Client: The target is the excreted virulence factor EspC (type VII ESX diderm) from Micrococcus terreus: MPTINYQAVFTFLDRVDPVVLDMPEDKVAVEDAVADLKLAFGTTACAGRTESAGADNLGPALMDVIVQCENLAAGTREAATHWQAGDREMAVRAESQAVE

The starting minibinder is: MKFVKKAKKIVKKALKLFKKNLDEKETEEIPDEIVEDLKELRKDMREQGLEDFLKIVFGEDDN

Consultant: All the structures and binding effects here come from computation, not from measurement.

Client: What does I56L do? In the binder's second helix, I56 rests against target A53 and N57.

Consultant: It is predicted to be neutral. Leucine keeps both partners, so either branching pattern seems to fit. The starting sequence remains the working design.

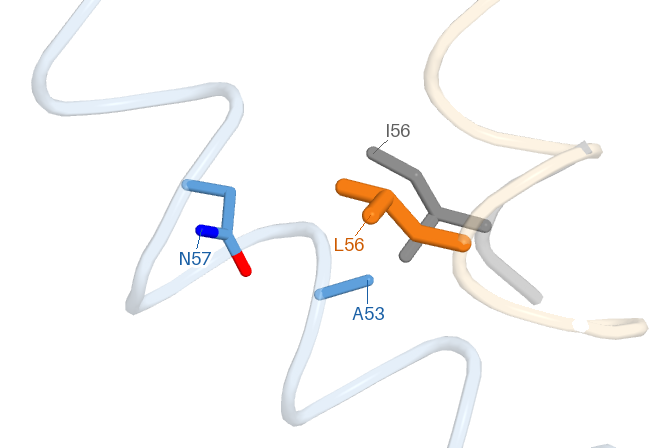
Binder replacement I56L beside target A53 and N57, with the old side chain gray, the new one orange and target residues blue. Each close-up shows one of several predicted models, with close polar atoms joined by dashes; a bond that most other predictions lack is treated as absent in the text.

Client: And V4A, in the first helix, where valine touches target A61 and V65?

Consultant: The score hardly moves, and V4 stays. Alanine only grazes V65, which suggests that valine's extra carbons contribute little.

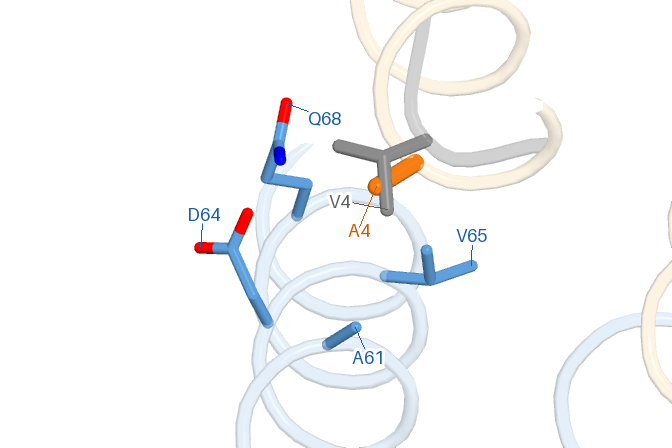
Binder V4A with target A61, D64, V65 and Q68.

Client: F58G removes a ring that meets target F41 at the end of the second helix. How does that fare?

Consultant: It too is computed to be neutral, so it is set aside. Glycine has no lasting target contact, so this aromatic pairing appears dispensable.

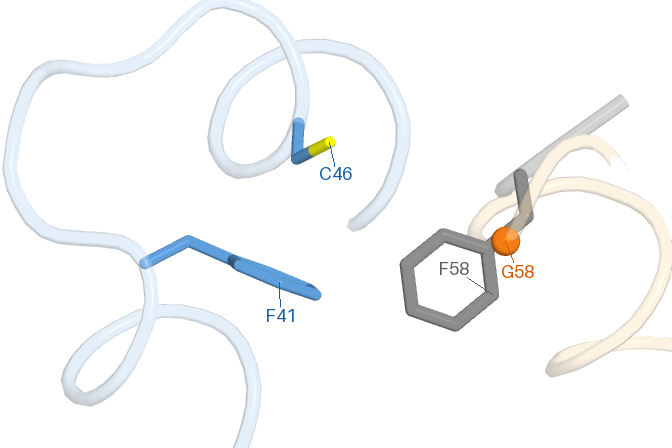
Binder F58G with target F41 and C46.

Client: What about P31S? That second-helix proline has no consistent contact with the target.

Consultant: It is predicted to be beneficial and enters the working design. Serine meets target F12, as binder L17 now does, and binder V11 and L15 reach target V99. Meanwhile binder L15, L22 and I30 lose target L72, W83 and F12, respectively. Removing proline's rigid ring may let the helices settle differently.

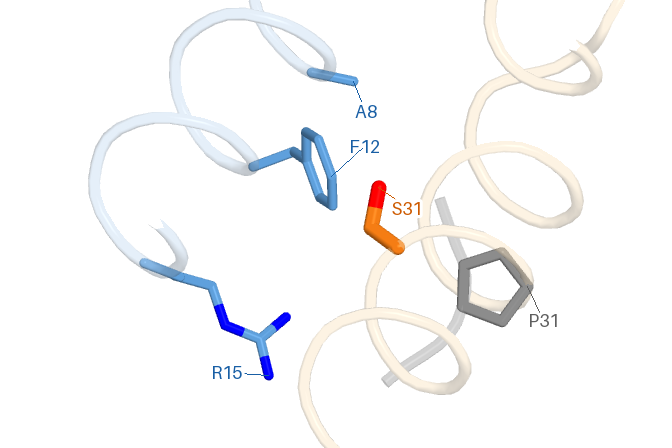
Binder P31S with target A8, F12 and R15.

Client: In the working design, K8 of the first helix lies against target Q68. What comes of K8G?

Consultant: Predicted binding is about the same, and K8 is retained. Glycine scarcely reaches Q68, so the lysine contact probably matters little.

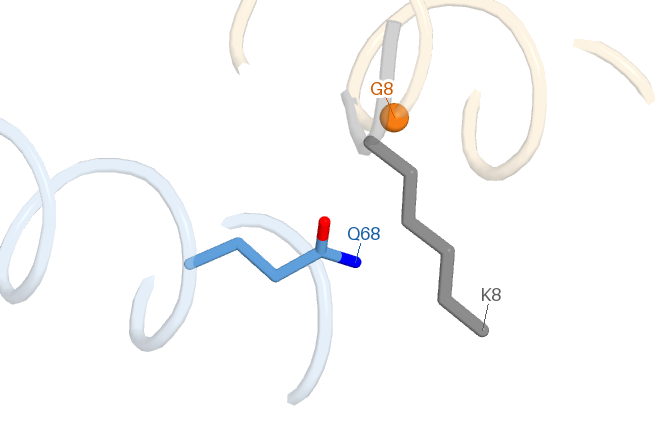
Binder K8G with target Q68.

Client: Q48D adds a charge at a second-helix position with no regular target partner. Does it matter?

Consultant: The replacement is predicted to be neutral and is not kept. Aspartate finds no partner either, consistent with a position outside the interface.

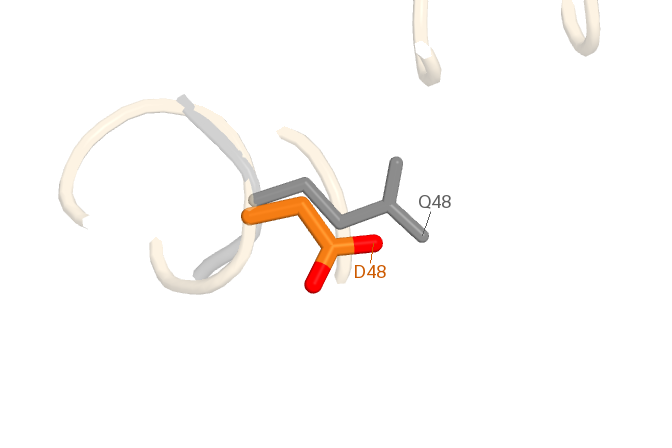
Binder Q48D, with no target residue near enough to draw.

Client: How about F53L? This second-helix ring sits among target V34, L37, T50, A53, G54 and L58.

Consultant: That candidate is superior by the score and becomes the working design. Leucine keeps only V34, A53 and L58, but binder L54 gains target L37, binder L50 gains A33, and binder F3 gains L58. A smaller hydrophobic side chain plausibly lets its neighbors move closer to the target.

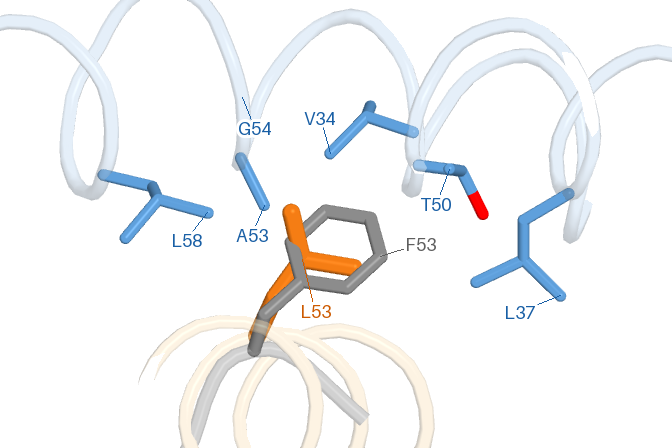
Binder F53L with target V34, L37, T50, A53, G54 and L58.

Client: F18L makes the same exchange in the first helix, where the ring touches target T76, A79, A80, W83 and E95. What happens?

Consultant: No real change in binding is predicted, and F18 stays. Leucine holds on to T76 alone; the contacts don't explain why losing the rest costs so little.

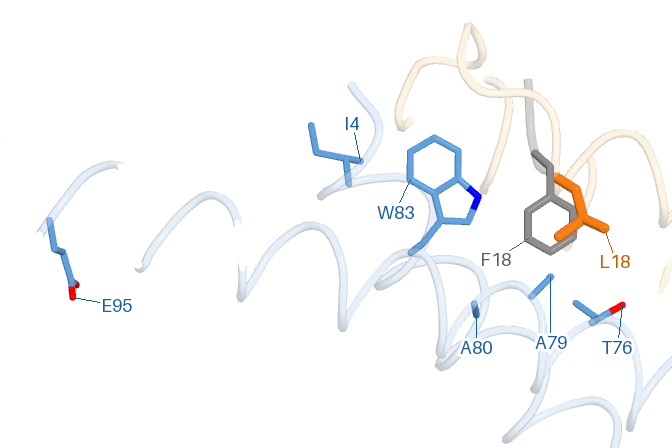
Binder F18L with target I4, T76, A79, A80, W83 and E95.

Client: What if V4L, A14I and N21R come together? In the first helix, V4 meets target A61 and V65, and A14 meets L72. N21, in the following loop, touches target P2.

Consultant: The combination is computed to be unfavorable and is dropped. L4 keeps valine's partners, I14 adds target F12, R21 only brushes P2, and binder T27 loses target A8. The added bulk may shift the fit, but no single replacement can be blamed.

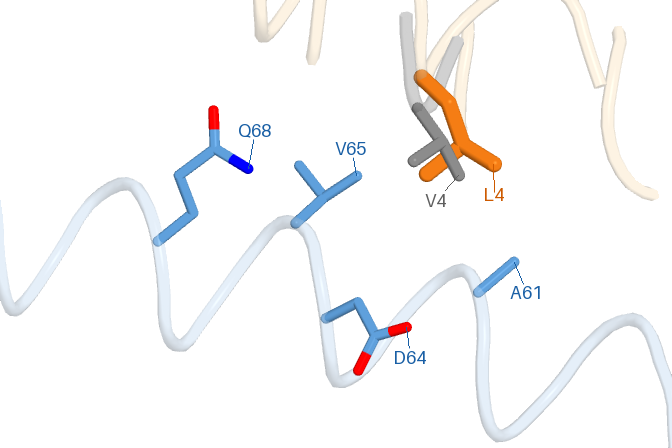
Binder V4L with target A61, D64, V65 and Q68.

Client: And M1F, at the binder's tip, where methionine contacts target N57 and L58?

Consultant: It is predicted to weaken binding, so M1 remains. Phenylalanine keeps both and adds target A61, while binder V11 loses target Q68. Perhaps the stiff ring nudges the first helix where flexible methionine adapts.

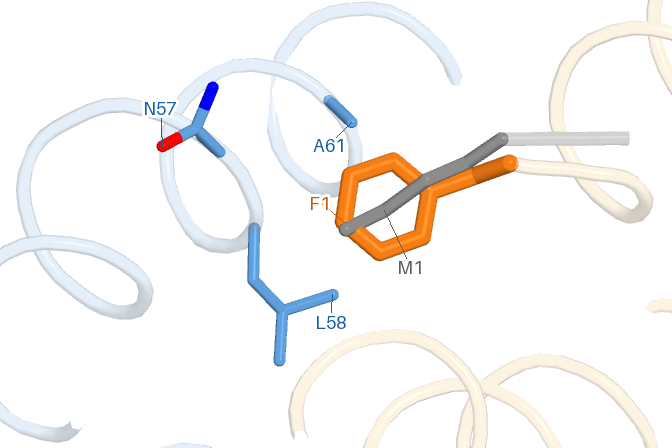
Binder M1F with target N57, L58 and A61.

Client: How do A7G, V35M and L53F fare together? A7 touches target V65, V35 touches F12 and R15, and L53 touches V34, A53 and L58.

Consultant: This candidate is far inferior by the score and is discarded. G7 leaves V65 and just skims Q68, M35 adds V16, and F53 adds T50 and G54. Binder K8 gains a backbone hydrogen bond with target Q68, but binder F3 loses target L58, and binder K39 and R42 lose V19. Restoring the ring undoes an earlier gain, and glycine tends to destabilize helices, though these effects can't be separated here.

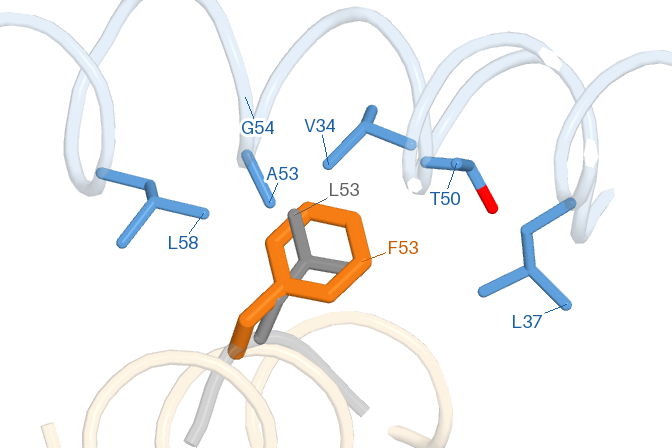
Binder L53F with target V34, L37, T50, A53, G54 and L58.

Client: What about K12L, L38V and L41A? K12 in the first helix hardly reaches target V99. In the second, L38 meets target V16 and L41 meets V65.

Consultant: Together they are predicted to be deleterious, and the working design stands. L12 stays marginal, V38 touches V16 and V19, and A41 loses hold of the target. Binder F58 also loses target C46. Shrinking both leucines may leave a hydrophobic gap, though neither replacement appears alone.

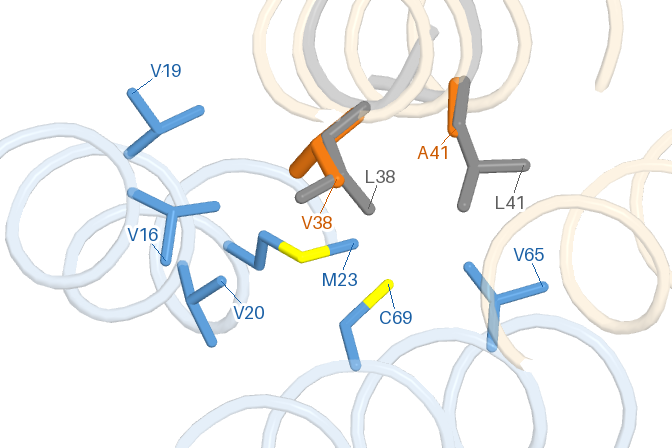
Binder L38V and L41A with target V16, V19, V20, M23, V65 and C69.

Client: V35I lengthens the second-helix valine lying against target F12 and R15. What is the result?

Consultant: It is computed to be neutral, so V35 stays. Isoleucine also reaches target V16, suggesting spare room that brings little reward when filled.

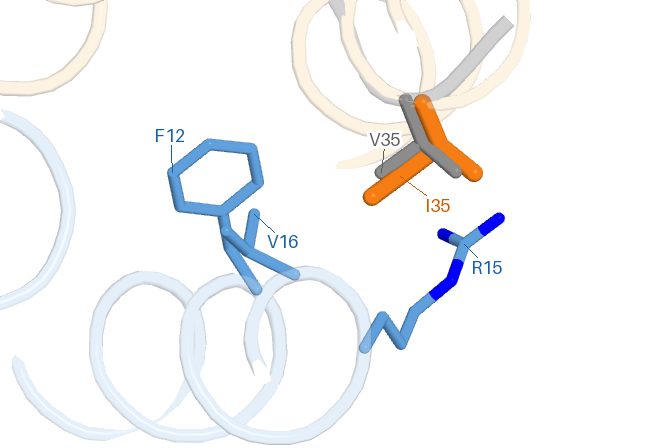
Binder V35I with target F12, R15 and V16.

Client: And F3A with L38F and K39L? F3 lies along target L58, A61, L62 and V65, while L38 touches V16 and K39 touches V19.

Consultant: The set is predicted to weaken binding and is left behind. A3 keeps just a faint contact with V65. F38 adds target M23, C69 and L72, and L39 still meets V19. Binder V11 and L54 lose target Q68 and L37, respectively. Losing the F3 ring is a plausible cause, but crowding by F38 could also contribute.

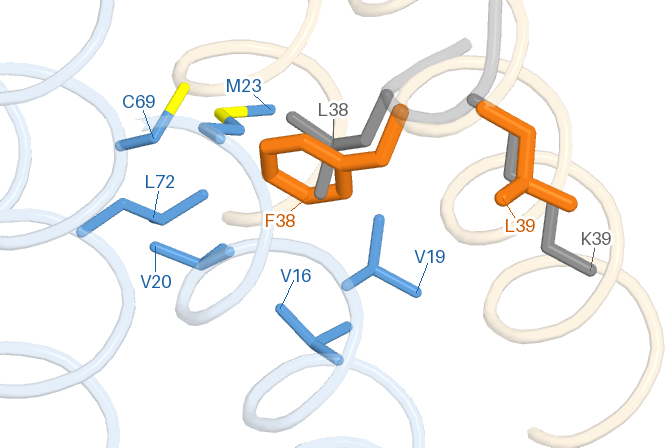
Binder L38F and K39L with target V16, V19, V20, M23, C69 and L72.

Client: What do D37E, Q48E and D61Y do? D37 and Q48 are in the second helix and D61 is in the tail, none in lasting contact with the target.

Consultant: They are computed to be favorable as a group, and all join the working design. None of the new side chains engages the target, though binder F18 gains target V9. The contacts offer little explanation. Glutamate suits helices better than aspartate, which might help at binder position 37, but the credit can't be divided.

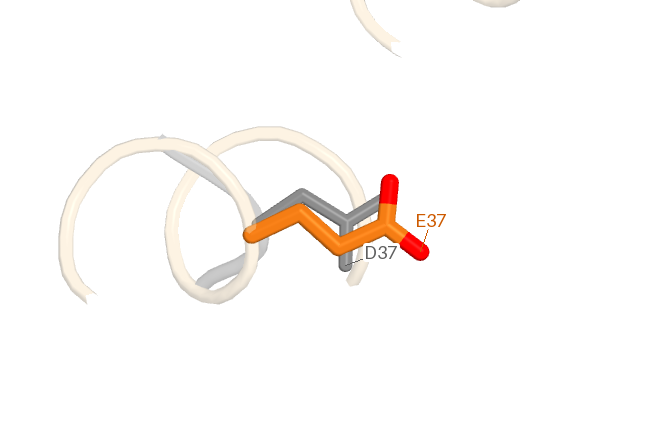
Binder D37E, with no target residue near enough to draw.

Client: How does M45R fare? This second-helix methionine nestles among target M23, L62, V65 and I66.

Consultant: It is predicted to be strongly deleterious, so M45 stays. The modelled complex is too uncertain to say what arginine touches. The likely problem is the cost of burying a charge among hydrophobic side chains.

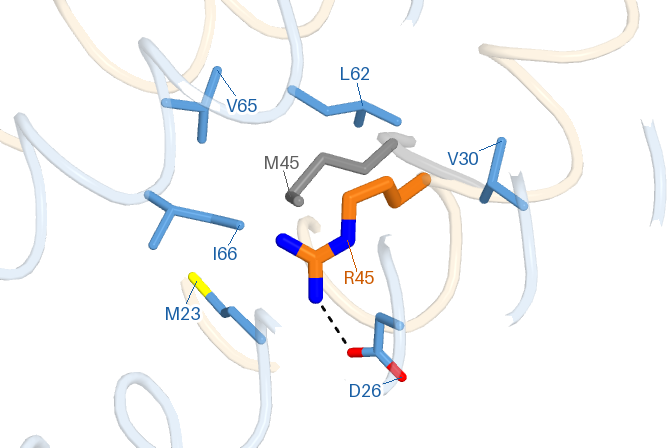
Binder M45R with target M23, D26, V30, L62, V65 and I66.

Client: Which design is best overall?

Consultant: The one carrying P31S, D37E, Q48E, F53L and D61Y. It is far superior to the start by the score, and its interface is predicted with confidence: MKFVKKAKKIVKKALKLFKKNLDEKETEEISDEIVEELKELRKDMREEGLEDLLKIVFGEYDN

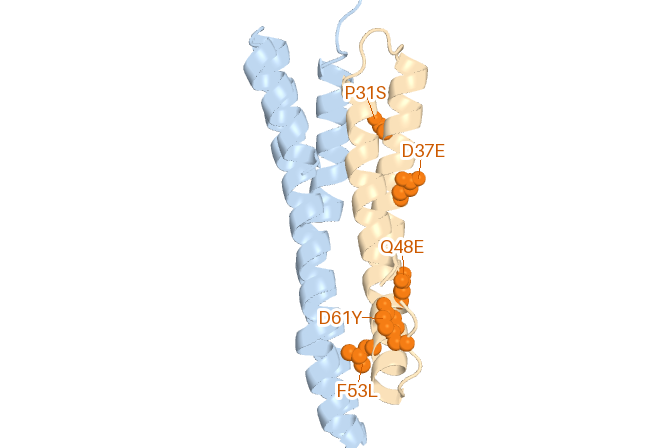
The final complex, with the target pale blue, the binder pale orange and side chains that differ from the start as orange spheres.

Client: So what does this target want from a binder?

Consultant: The predictions favor two helices laying hydrophobic side chains along the target's own helices. The clearest preferences are at binder positions 45, methionine over arginine against target M23, L62, V65 and I66; 53, leucine over phenylalanine against V34, A53 and L58; 31, serine over proline beside F12; and 1, methionine over phenylalanine beside N57 and L58.

Binder F3, A7, L38 and L41 extend the hydrophobic face and seem worth keeping, though the evidence comes from combined replacements. Charged residues pair with charged partners: binder D32 with target R15, binder R42 with D22 and D26, and binder R46 with D26. These salt bridges persist from start to finish, but no candidate tests them.

Binder positions 4, 8, 18, 35, 56 and 58 tolerate the individual replacements tried, and E37, E48 and Y61 are favored together without engaging the target. Above all, the predictions argue against putting charge into the hydrophobic patch, and against enlarging a side chain merely to touch more of the target.